# Side-chain swaps in a minibinder against a PadR family regulator

The target is a PadR family transcriptional regulator from an unclassified Vulcanisaeta, possibly a single domain of it.

Target sequence: MSQKALNRLMAKLTKENLWIYVVKLLMERPMYGYEIAREVRERFNINITNVGVYVVLYKMERDGLVETFMSDGSKMYRLSRKPWSFG

Starting binder sequence: MKLSKEEIKKLATEYVKKSKAKLDDLLDTALKSPENPDSAFDEIIDFLNQRKKKLKELAKKIQSQ

Computed backbone of the complex, before any changes:
């Protein structure tokens, strides 16, 4: 198995599931995007760029998992109330 | 154990596919259980960590051949 093939398999268990780690972080408190990127790397040992984290956050907002609001002139993220009101 | 590189690749690929299927099941349960979402996500994160560890072990077997 080449190193590229191994990296793709590892990505399927890490980067492709980044949204799960983001949900766990936001269960604790709202965060700025840079805080989420920092926590994902330091707390969960996920090797991802800041751009990669913001792409995931964009998709999570598009899909209704997170909401944004302005705090101190910067965008903060929190869990959406709608997806978590399970019947 | 004398698994070829090709057999180890196949096992790793199947392991990831099975792990993603189990993840979908755990997520479905977690999203339908509003009483304990925090502990459900802890379980999911522990599952993902265990699966990453196993995949690294498979990768080491390939490199040690």
């Amino acid at each position: 198995m080449s190193q590229k093939a191994l990296n793709r398999l590892m990505a399927k268990l890490t980067k492709e599931n980044l949204w799960i780690y983001v949900v766990k972080l936001l269960m604790e408190r709202p965060m700025y995007g840079y805080e989420i990127a920092r926590e994902v790397r330091e707390r969960f040992n996920i090797n991802i760029t800041n751009v990669g984290v913001y792409v995931v956050l964009y998709k999570m907002e598009r899909d209704g998992l997170v909401e944004t609001f302005m705090s101190d002139g910067s965008k903060m993220y929190r869990l959406s109330r709608k997806p978590w009101s399970f019947g | 154990m004398k698994l070829s590189k090709e057999e180890i690749k196949k096992l790793a690929t199947e392991y990831v596919k099975k792990s993603k299927a189990k993840l979908d099941d755990l997520l479905d349960t977690a999203l339908k259980s509003p009483e304990n979402p925090d502990s459900a996500f802890d379980e999911i994160i522990d599952f993902l960590n265990q699966r990453k560890k196993k995949l690294k072990e498979l990768a080491k077997k390939i490199q040690s051949q």

All structures and outcomes here come from computation, and none has been measured by experiment.

## Trial 1: Leu31Phe

With Leu31Phe, predicted binding improves greatly. The starting binder has no reliable placement on the target, whereas Phe31, in the binder's first helix, settles against target Trp19, Trp84 and Phe86. A flat ring plausibly suits this aromatic cluster better than a branched leucine does. The variant becomes the parent sequence, the best design so far and the base for the next swap.

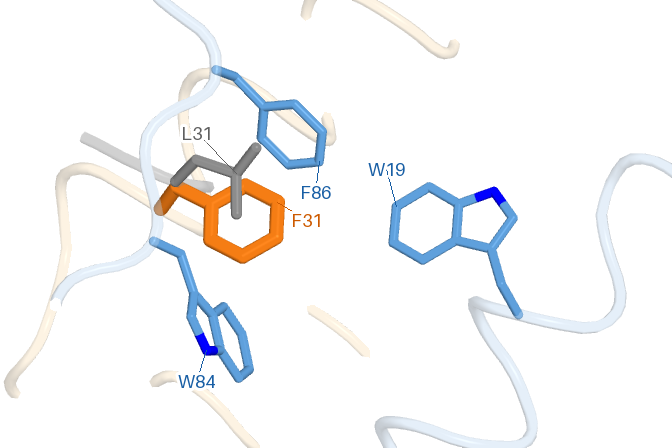
Leu31Phe with target Trp19, Trp84 and Phe86; in close-ups the old side chain is gray, the new one orange and the target's residues blue. Here and below, any dashes link polar atoms that lie close in one sampled model; only those that persist from model to model count as bonds in the text.

## Trial 2: Asp42Tyr

The Asp42Tyr variant, modelled with the target, appears to be a much weaker binder. Asp42, in the binder's second helix, forms a salt bridge with target Lys24. Tyrosine removes the negative charge and adds bulk, either of which could explain why the complex becomes uncertain. The parent sequence keeps Asp42.

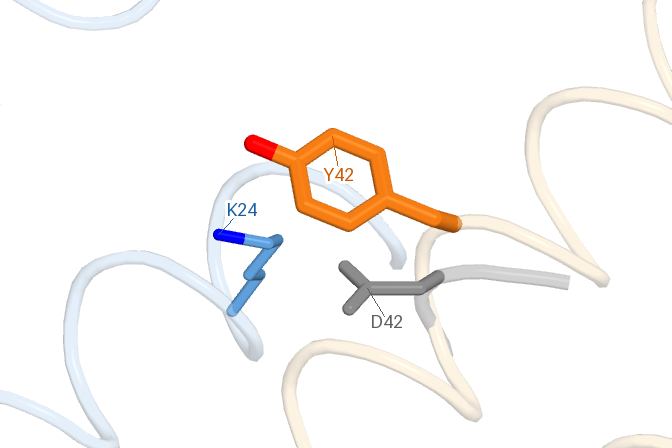
Asp42Tyr shown with target Lys24.

## Trial 3: Val16Trp

Val16Trp brings a large loss of predicted affinity. Val16, in the first helix, rests against target Leu13, and with tryptophan there the binder has no dependable position. The indole ring is probably too large for a space that valine fits. Val16 stays.

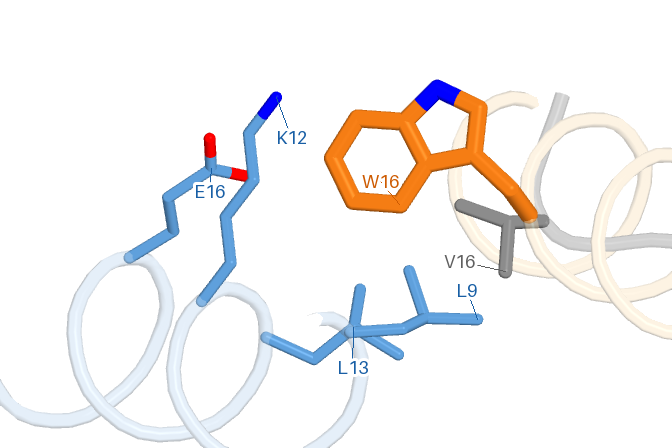
Val16Trp with target Leu9, Lys12, Leu13 and Glu16.

## Trial 4: Thr13Ile

After Thr13Ile, computed binding improves. Neither side chain at this first-helix position makes lasting contact with the target, although binder Arg51 gains a hydrogen bond to target Asn17. The effect seems indirect, perhaps because isoleucine helps the binder's own helices pack together. Ile13 joins the parent sequence.

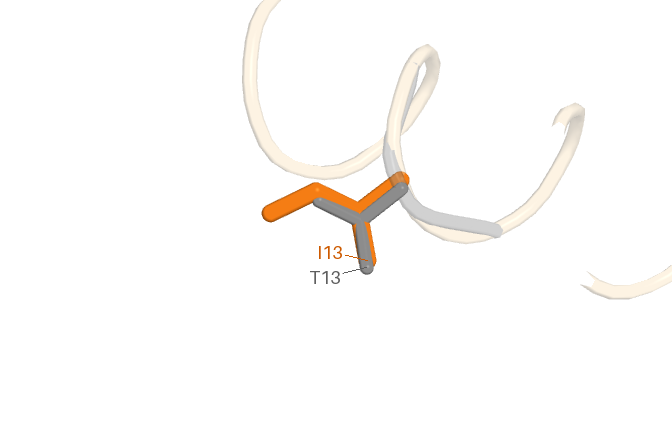
Thr13Ile, with no target residue near enough to be drawn.

## Trial 5: Asp38Arg and Ile45Val

Predicted affinity after Asp38Arg and Ile45Val is about unchanged. Both lie in the second helix. Asp38 has a salt bridge with target Lys24, while Arg38 instead leans on target Met27 and hydrogen-bonds to its backbone. Val45 retains isoleucine's contacts with target Tyr21 and Phe44 and also meets Lys24. The swaps may each be neutral or may offset one another, and neither is kept.

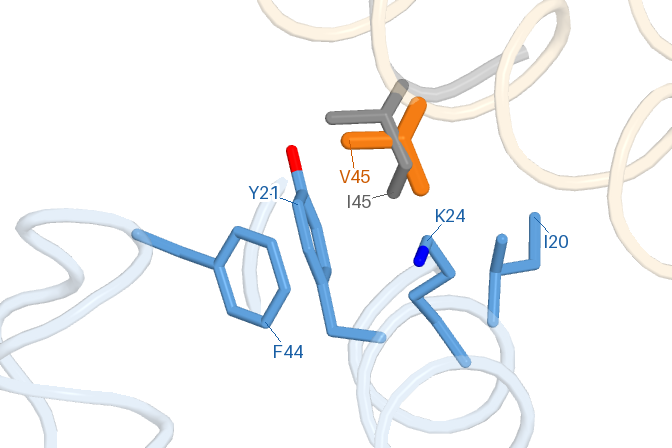
Ile45Val with target Ile20, Tyr21, Lys24 and Phe44.

## Trial 6: Ala59Ile

For Ala59Ile, modelled binding falls far below that of the parent sequence. Ala59, late in the second helix, sits against target Leu6, and isoleucine reaches Gln3 and Met10 as well. Binder Lys56 also comes to rest on Met10, but binder Arg51 loses its hydrogen bond to target Asn17. Despite the added contact, the branched side chain may wedge the helix out of its preferred position. Ala59 is retained.

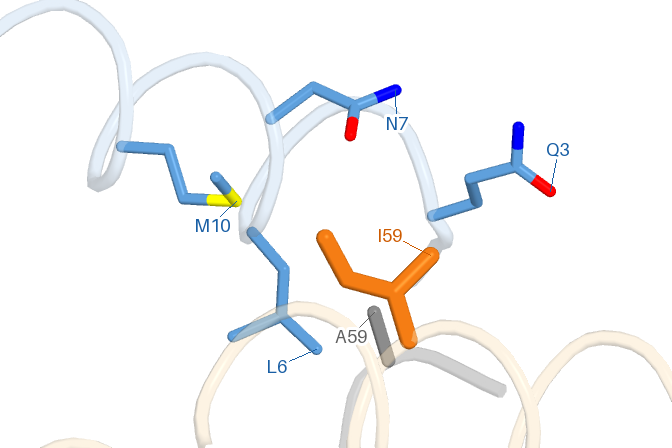
Ala59Ile with target Gln3, Leu6, Asn7 and Met10.

## Trial 7: Asp24Ala

With Asp24Ala, predicted binding suffers badly. The binder's Asp24, in the first helix, has no persistent target contact, yet the alanine variant cannot be placed with confidence. The contacts do not explain this, though a role in the binder's fold or overall charge is possible. Asp24 stays.

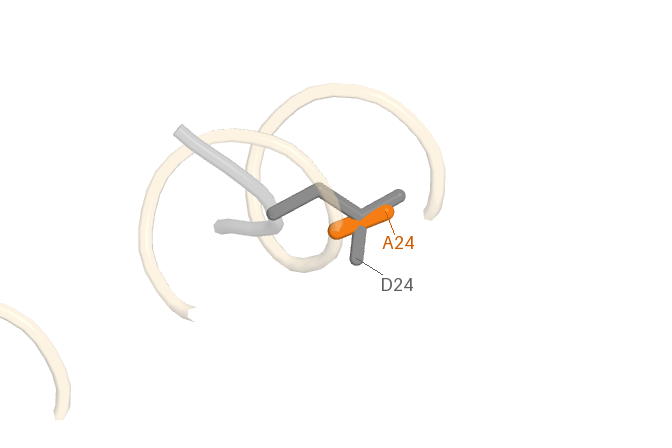
Asp24Ala, with no target residue within drawing range.

## Trial 8: Lys52Ile

The Lys52Ile variant is modelled as a much weaker binder. Lys52, in the second helix, only grazes target Phe44 and Asn45, and with isoleucine the model finds no convincing arrangement of the complex. Such faint contacts hardly account for so large a loss. The parent sequence is unchanged.

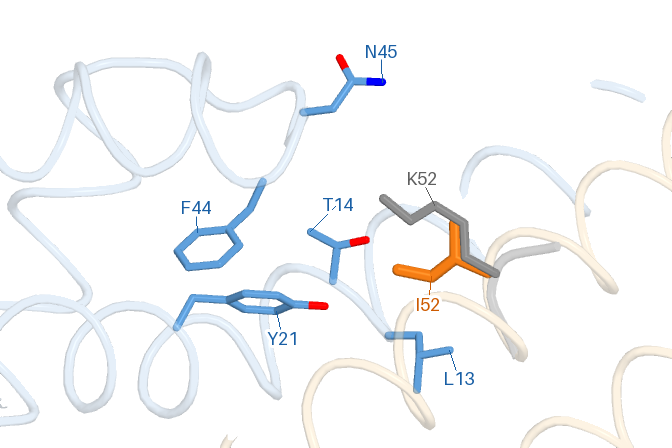
Lys52Ile with target Leu13, Thr14, Tyr21, Phe44 and Asn45.

## Trial 9: Gln63Lys

Gln63Lys leaves predicted affinity about level. Near the binder's C-terminus, Gln63 lies against target Gln3 and hydrogen-bonds to it. Lysine keeps the contact without the bond, suggesting that this peripheral bond contributes little. The swap is not adopted.

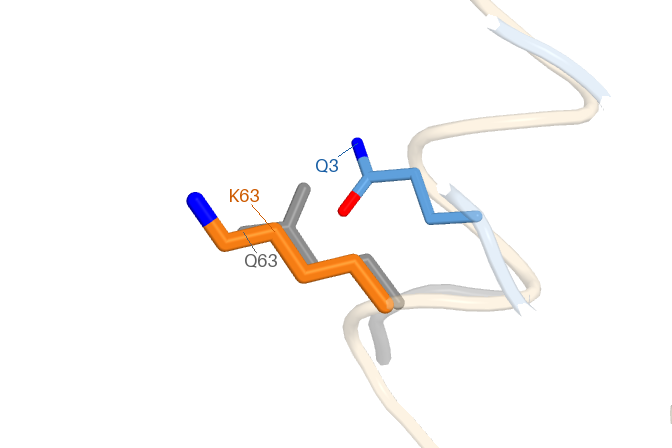
Gln63Lys beside target Gln3.

## Trial 10: Asp38Met and Gln63Lys

After Asp38Met and Gln63Lys, computed binding remains comparable. Met38 replaces the salt bridge to target Lys24 with nonpolar contact along Lys24 and Met27, and Lys63 again touches target Gln3 without a hydrogen bond. Since Gln63Lys alone makes little difference, position 38 apparently does not need a negative charge. Neither swap is carried forward.

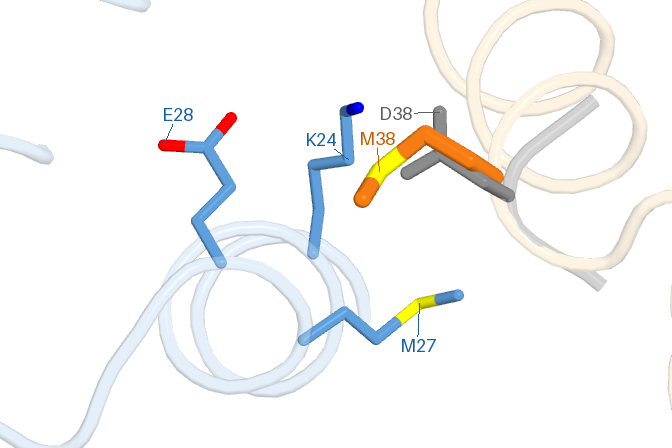
Asp38Met with target Lys24, Met27 and Glu28.

## Trial 11: Phe31His and Lys56His

Predicted affinity after Phe31His and Lys56His is sharply reduced. In the parent sequence, Phe31 lies against target Trp84 and Phe86, while Lys56, in the second helix, just brushes target Met10. With both histidines, the binder's placement becomes unreliable. A smaller, more polar ring at 31 could suit the aromatic cluster poorly, but the two effects cannot be separated. Both swaps are dropped.

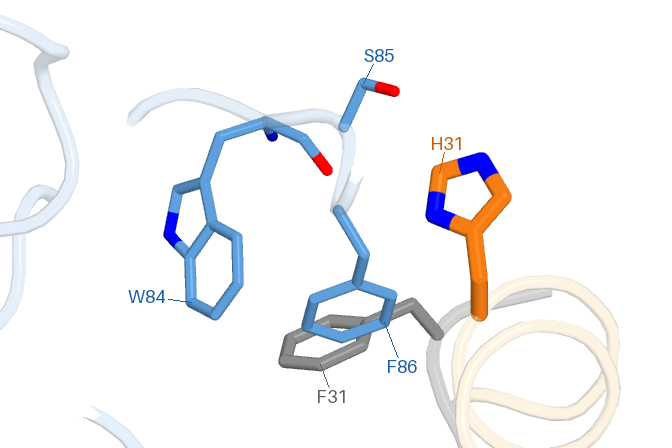
Phe31His with target Trp84, Ser85 and Phe86.

## Trial 12: Pro37Leu and Lys52Ile

For Pro37Leu with Lys52Ile, modelled binding shows a gain over the parent sequence. Leu37, at the start of the second helix, touches target Met27 as proline does. Ile52 trades lysine's faint contacts with target Phe44 and Asn45 for light ones with Met10, Leu13, Thr14 and Tyr21.

Contacts shift elsewhere too. Binder Asp38 meets target Met27, binder Phe41 reaches target Trp19, and binder Asn49 hydrogen-bonds to target Tyr21. Meanwhile, binder Val16 and Arg51 leave target Leu13, and binder Leu48 leaves target Ile20.

Lys52Ile alone fares very poorly on this same parent sequence, so its effect depends on position 37. Replacing proline may let the helix reseat, but Pro37Leu is not tested alone, and the gain belongs to the pair. Both enter the parent sequence.

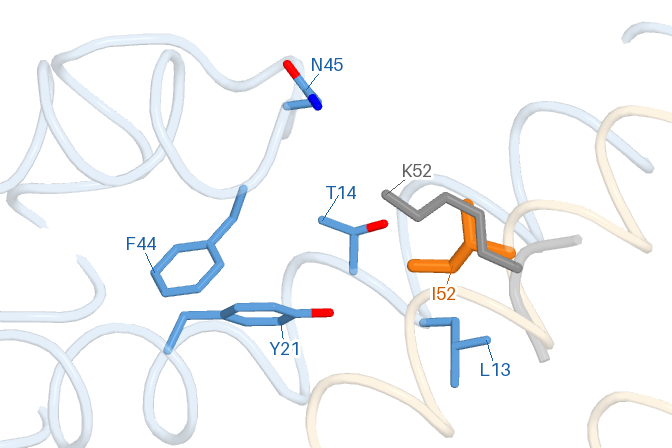
Lys52Ile with target Leu13, Thr14, Tyr21, Phe44 and Asn45.

## Trial 13: Gln63Trp

With Gln63Trp, predicted binding suffers heavily. Gln63 now only skims target Gln3, and tryptophan makes fuller contact with it, so the contacts give no clear reason for the loss. Given that lysine is tolerated earlier, this end of the helix may prefer a flexible polar side chain to a bulky ring. Gln63 stays.

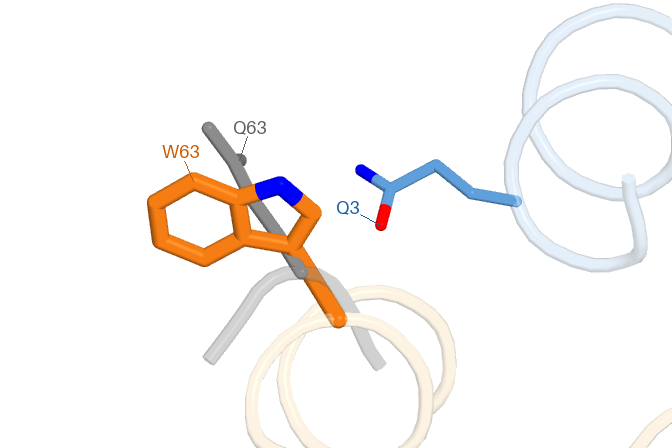
Gln63Trp beside target Gln3.

## Trial 14: Phe41Ile

The Phe41Ile variant appears in the model to be a weaker binder. From the second helix, Phe41 spans target Trp19, Ile20, Val23 and Met27, whereas isoleucine reaches only Ile20 and Lys24. Binder Leu23 gains contact with target Asn17, and binder Asp38 loses a backbone hydrogen bond with target Lys24. Isoleucine seems too small to cover this broad hydrophobic patch, and Phe41 is retained.

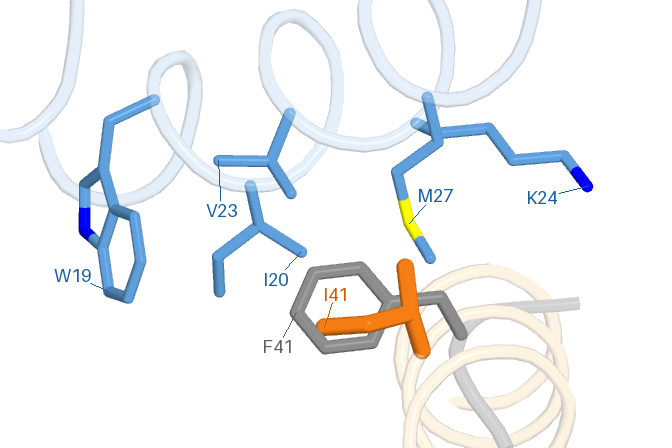
Phe41Ile with target Trp19, Ile20, Val23, Lys24 and Met27.

## Trial 15: Asn49Gln

Asn49Gln yields a gain in predicted affinity. Midway along the second helix, Asn49 hydrogen-bonds to target Tyr21. Glutamine preserves that bond, lies against the tyrosine and adds a hydrogen bond to the backbone of target Phe44. Elsewhere, binder Gln63 settles on target Gln3, while binder Asp38 loses its backbone hydrogen bond with target Lys24. The extra methylene probably gives the amide the reach to serve both Tyr21 and Phe44. Gln49 joins the parent sequence.

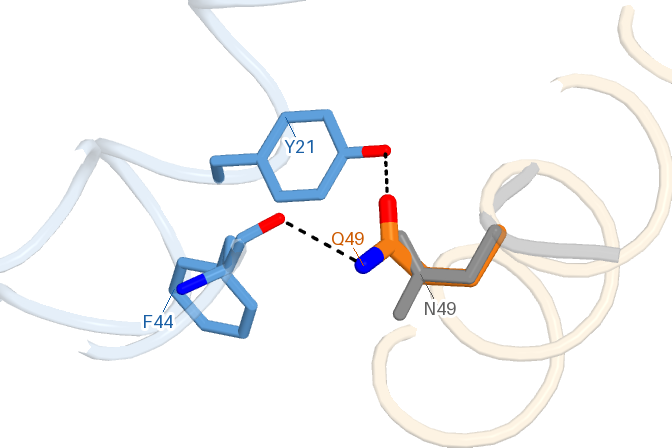
Asn49Gln with target Tyr21 and Phe44.

## Trial 16: Gln49Val

After Gln49Val, computed binding deteriorates. Valine is short and has no side-chain donor or acceptor, and it keeps none of glutamine's contacts with target Tyr21 and Phe44. Together with the asparagine result, this suggests that the position needs both length and a polar tip. Gln49 stays.

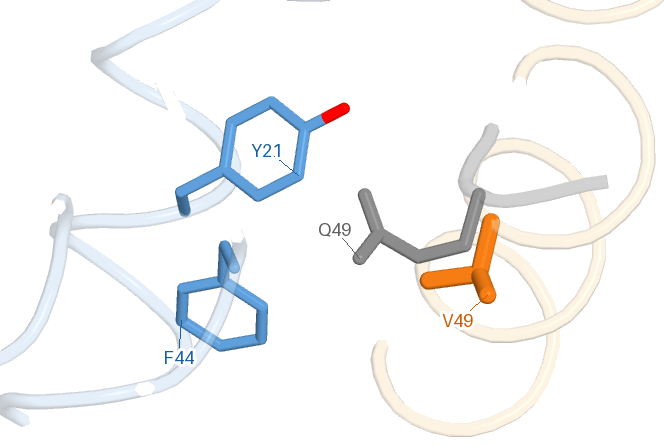
Gln49Val with target Tyr21 and Phe44.

## Trial 17: Asp38Arg

Predicted affinity after Asp38Arg is improved. Arginine gives up aspartate's salt bridge with target Lys24, keeps the contact with Met27 and hydrogen-bonds to the Met27 backbone. Binder Lys9, Leu48 and Ile52 come to rest on target Met1, Ile20 and Leu13, respectively. Binder Phe31, Ile62 and Gln63 lose contact with target Phe86, Ser2 and Gln3, in that order.

The long, positive side chain may suit the exposed backbone near the end of this target helix. It brings no gain in trial 5, however, so either Ile45Val masks the benefit there or the intervening swaps enable it. Arg38 enters the parent sequence.

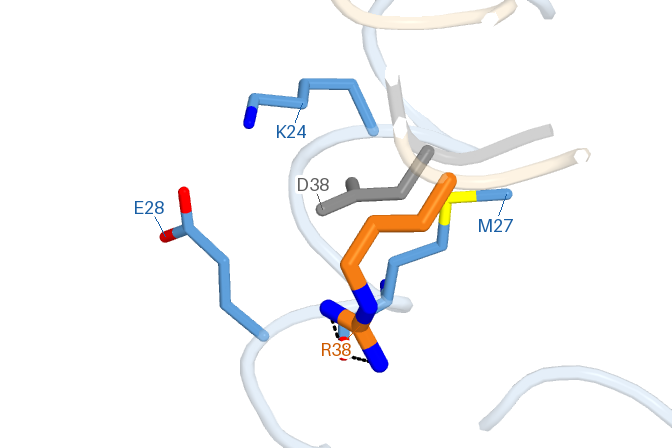
Asp38Arg with target Lys24, Met27 and Glu28.

## Trial 18: Ile62Tyr

For Ile62Tyr, modelled binding is on a par with the parent sequence. Ile62, near the end of the second helix, makes marginal contact with target Met1. Tyrosine lies against Met1 and hydrogen-bonds to its backbone, but a chain terminus is often mobile and may offer little grip. The swap is not kept.

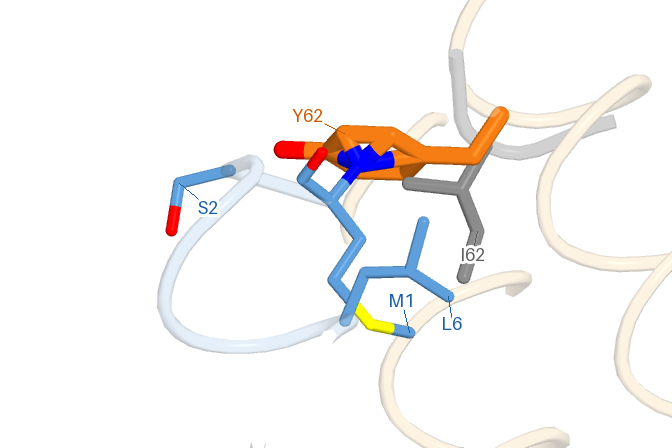
Ile62Tyr with target Met1, Ser2 and Leu6.

## The best design and what this target wants

The best design is the variant from trial 17, which carries Thr13Ile, Leu31Phe, Pro37Leu, Asp38Arg, Asn49Gln and Lys52Ile. Its interface is modelled with confidence, and it is predicted to bind far better than the starting design.

Final binder sequence: MKLSKEEIKKLAIEYVKKSKAKLDDLLDTAFKSPENLRSAFDEIIDFLQQRIKKLKELAKKIQSQ

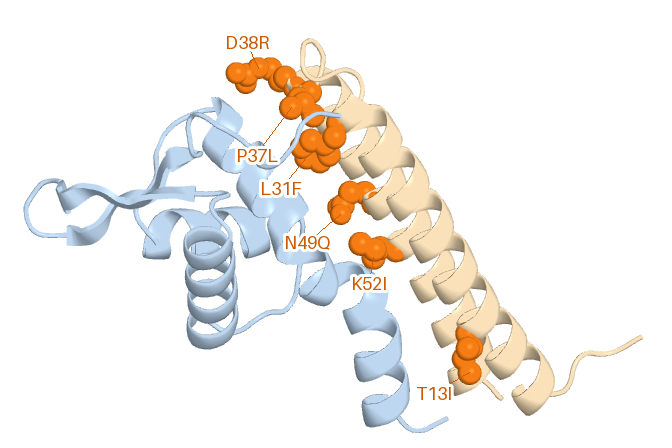
The whole final complex, with the target pale blue, the binder pale orange and the side chains that differ from the start as orange spheres.

The predictions favor a hydrophobic face laid along the target's helices from Leu6 to Met27. Binder Phe41 supplies a broad ring over target Trp19, Ile20, Val23 and Met27, and binder Leu23, Leu27, Ile44, Ile45 and Leu48 surround target Ile20. Binder Val16, Ile52 and Leu55 cover target Leu13, while a small Ala59 fits against target Leu6. Phenylalanine is favored at binder position 31, although in the final model it is binder Pro34 that contacts target Phe86.

Among the binder's polar positions, the predictions favor an acid at 42 for target Lys24, a long amide at 49 for target Tyr21 and the Phe44 backbone, and, in the final context, arginine at 38 for the target's Met27 backbone. Binder Ile13 and Asp24 are preferred despite lacking steady target contacts.

The predictions disfavor added bulk at binder positions 16 and 59, tryptophan at 63, tyrosine at 42, smaller aliphatic side chains at 41 and 49, paired histidines at 31 and 56, and Ile52 without Leu37. Extra contacts with the target's N-terminal residues bring no predicted gain in themselves.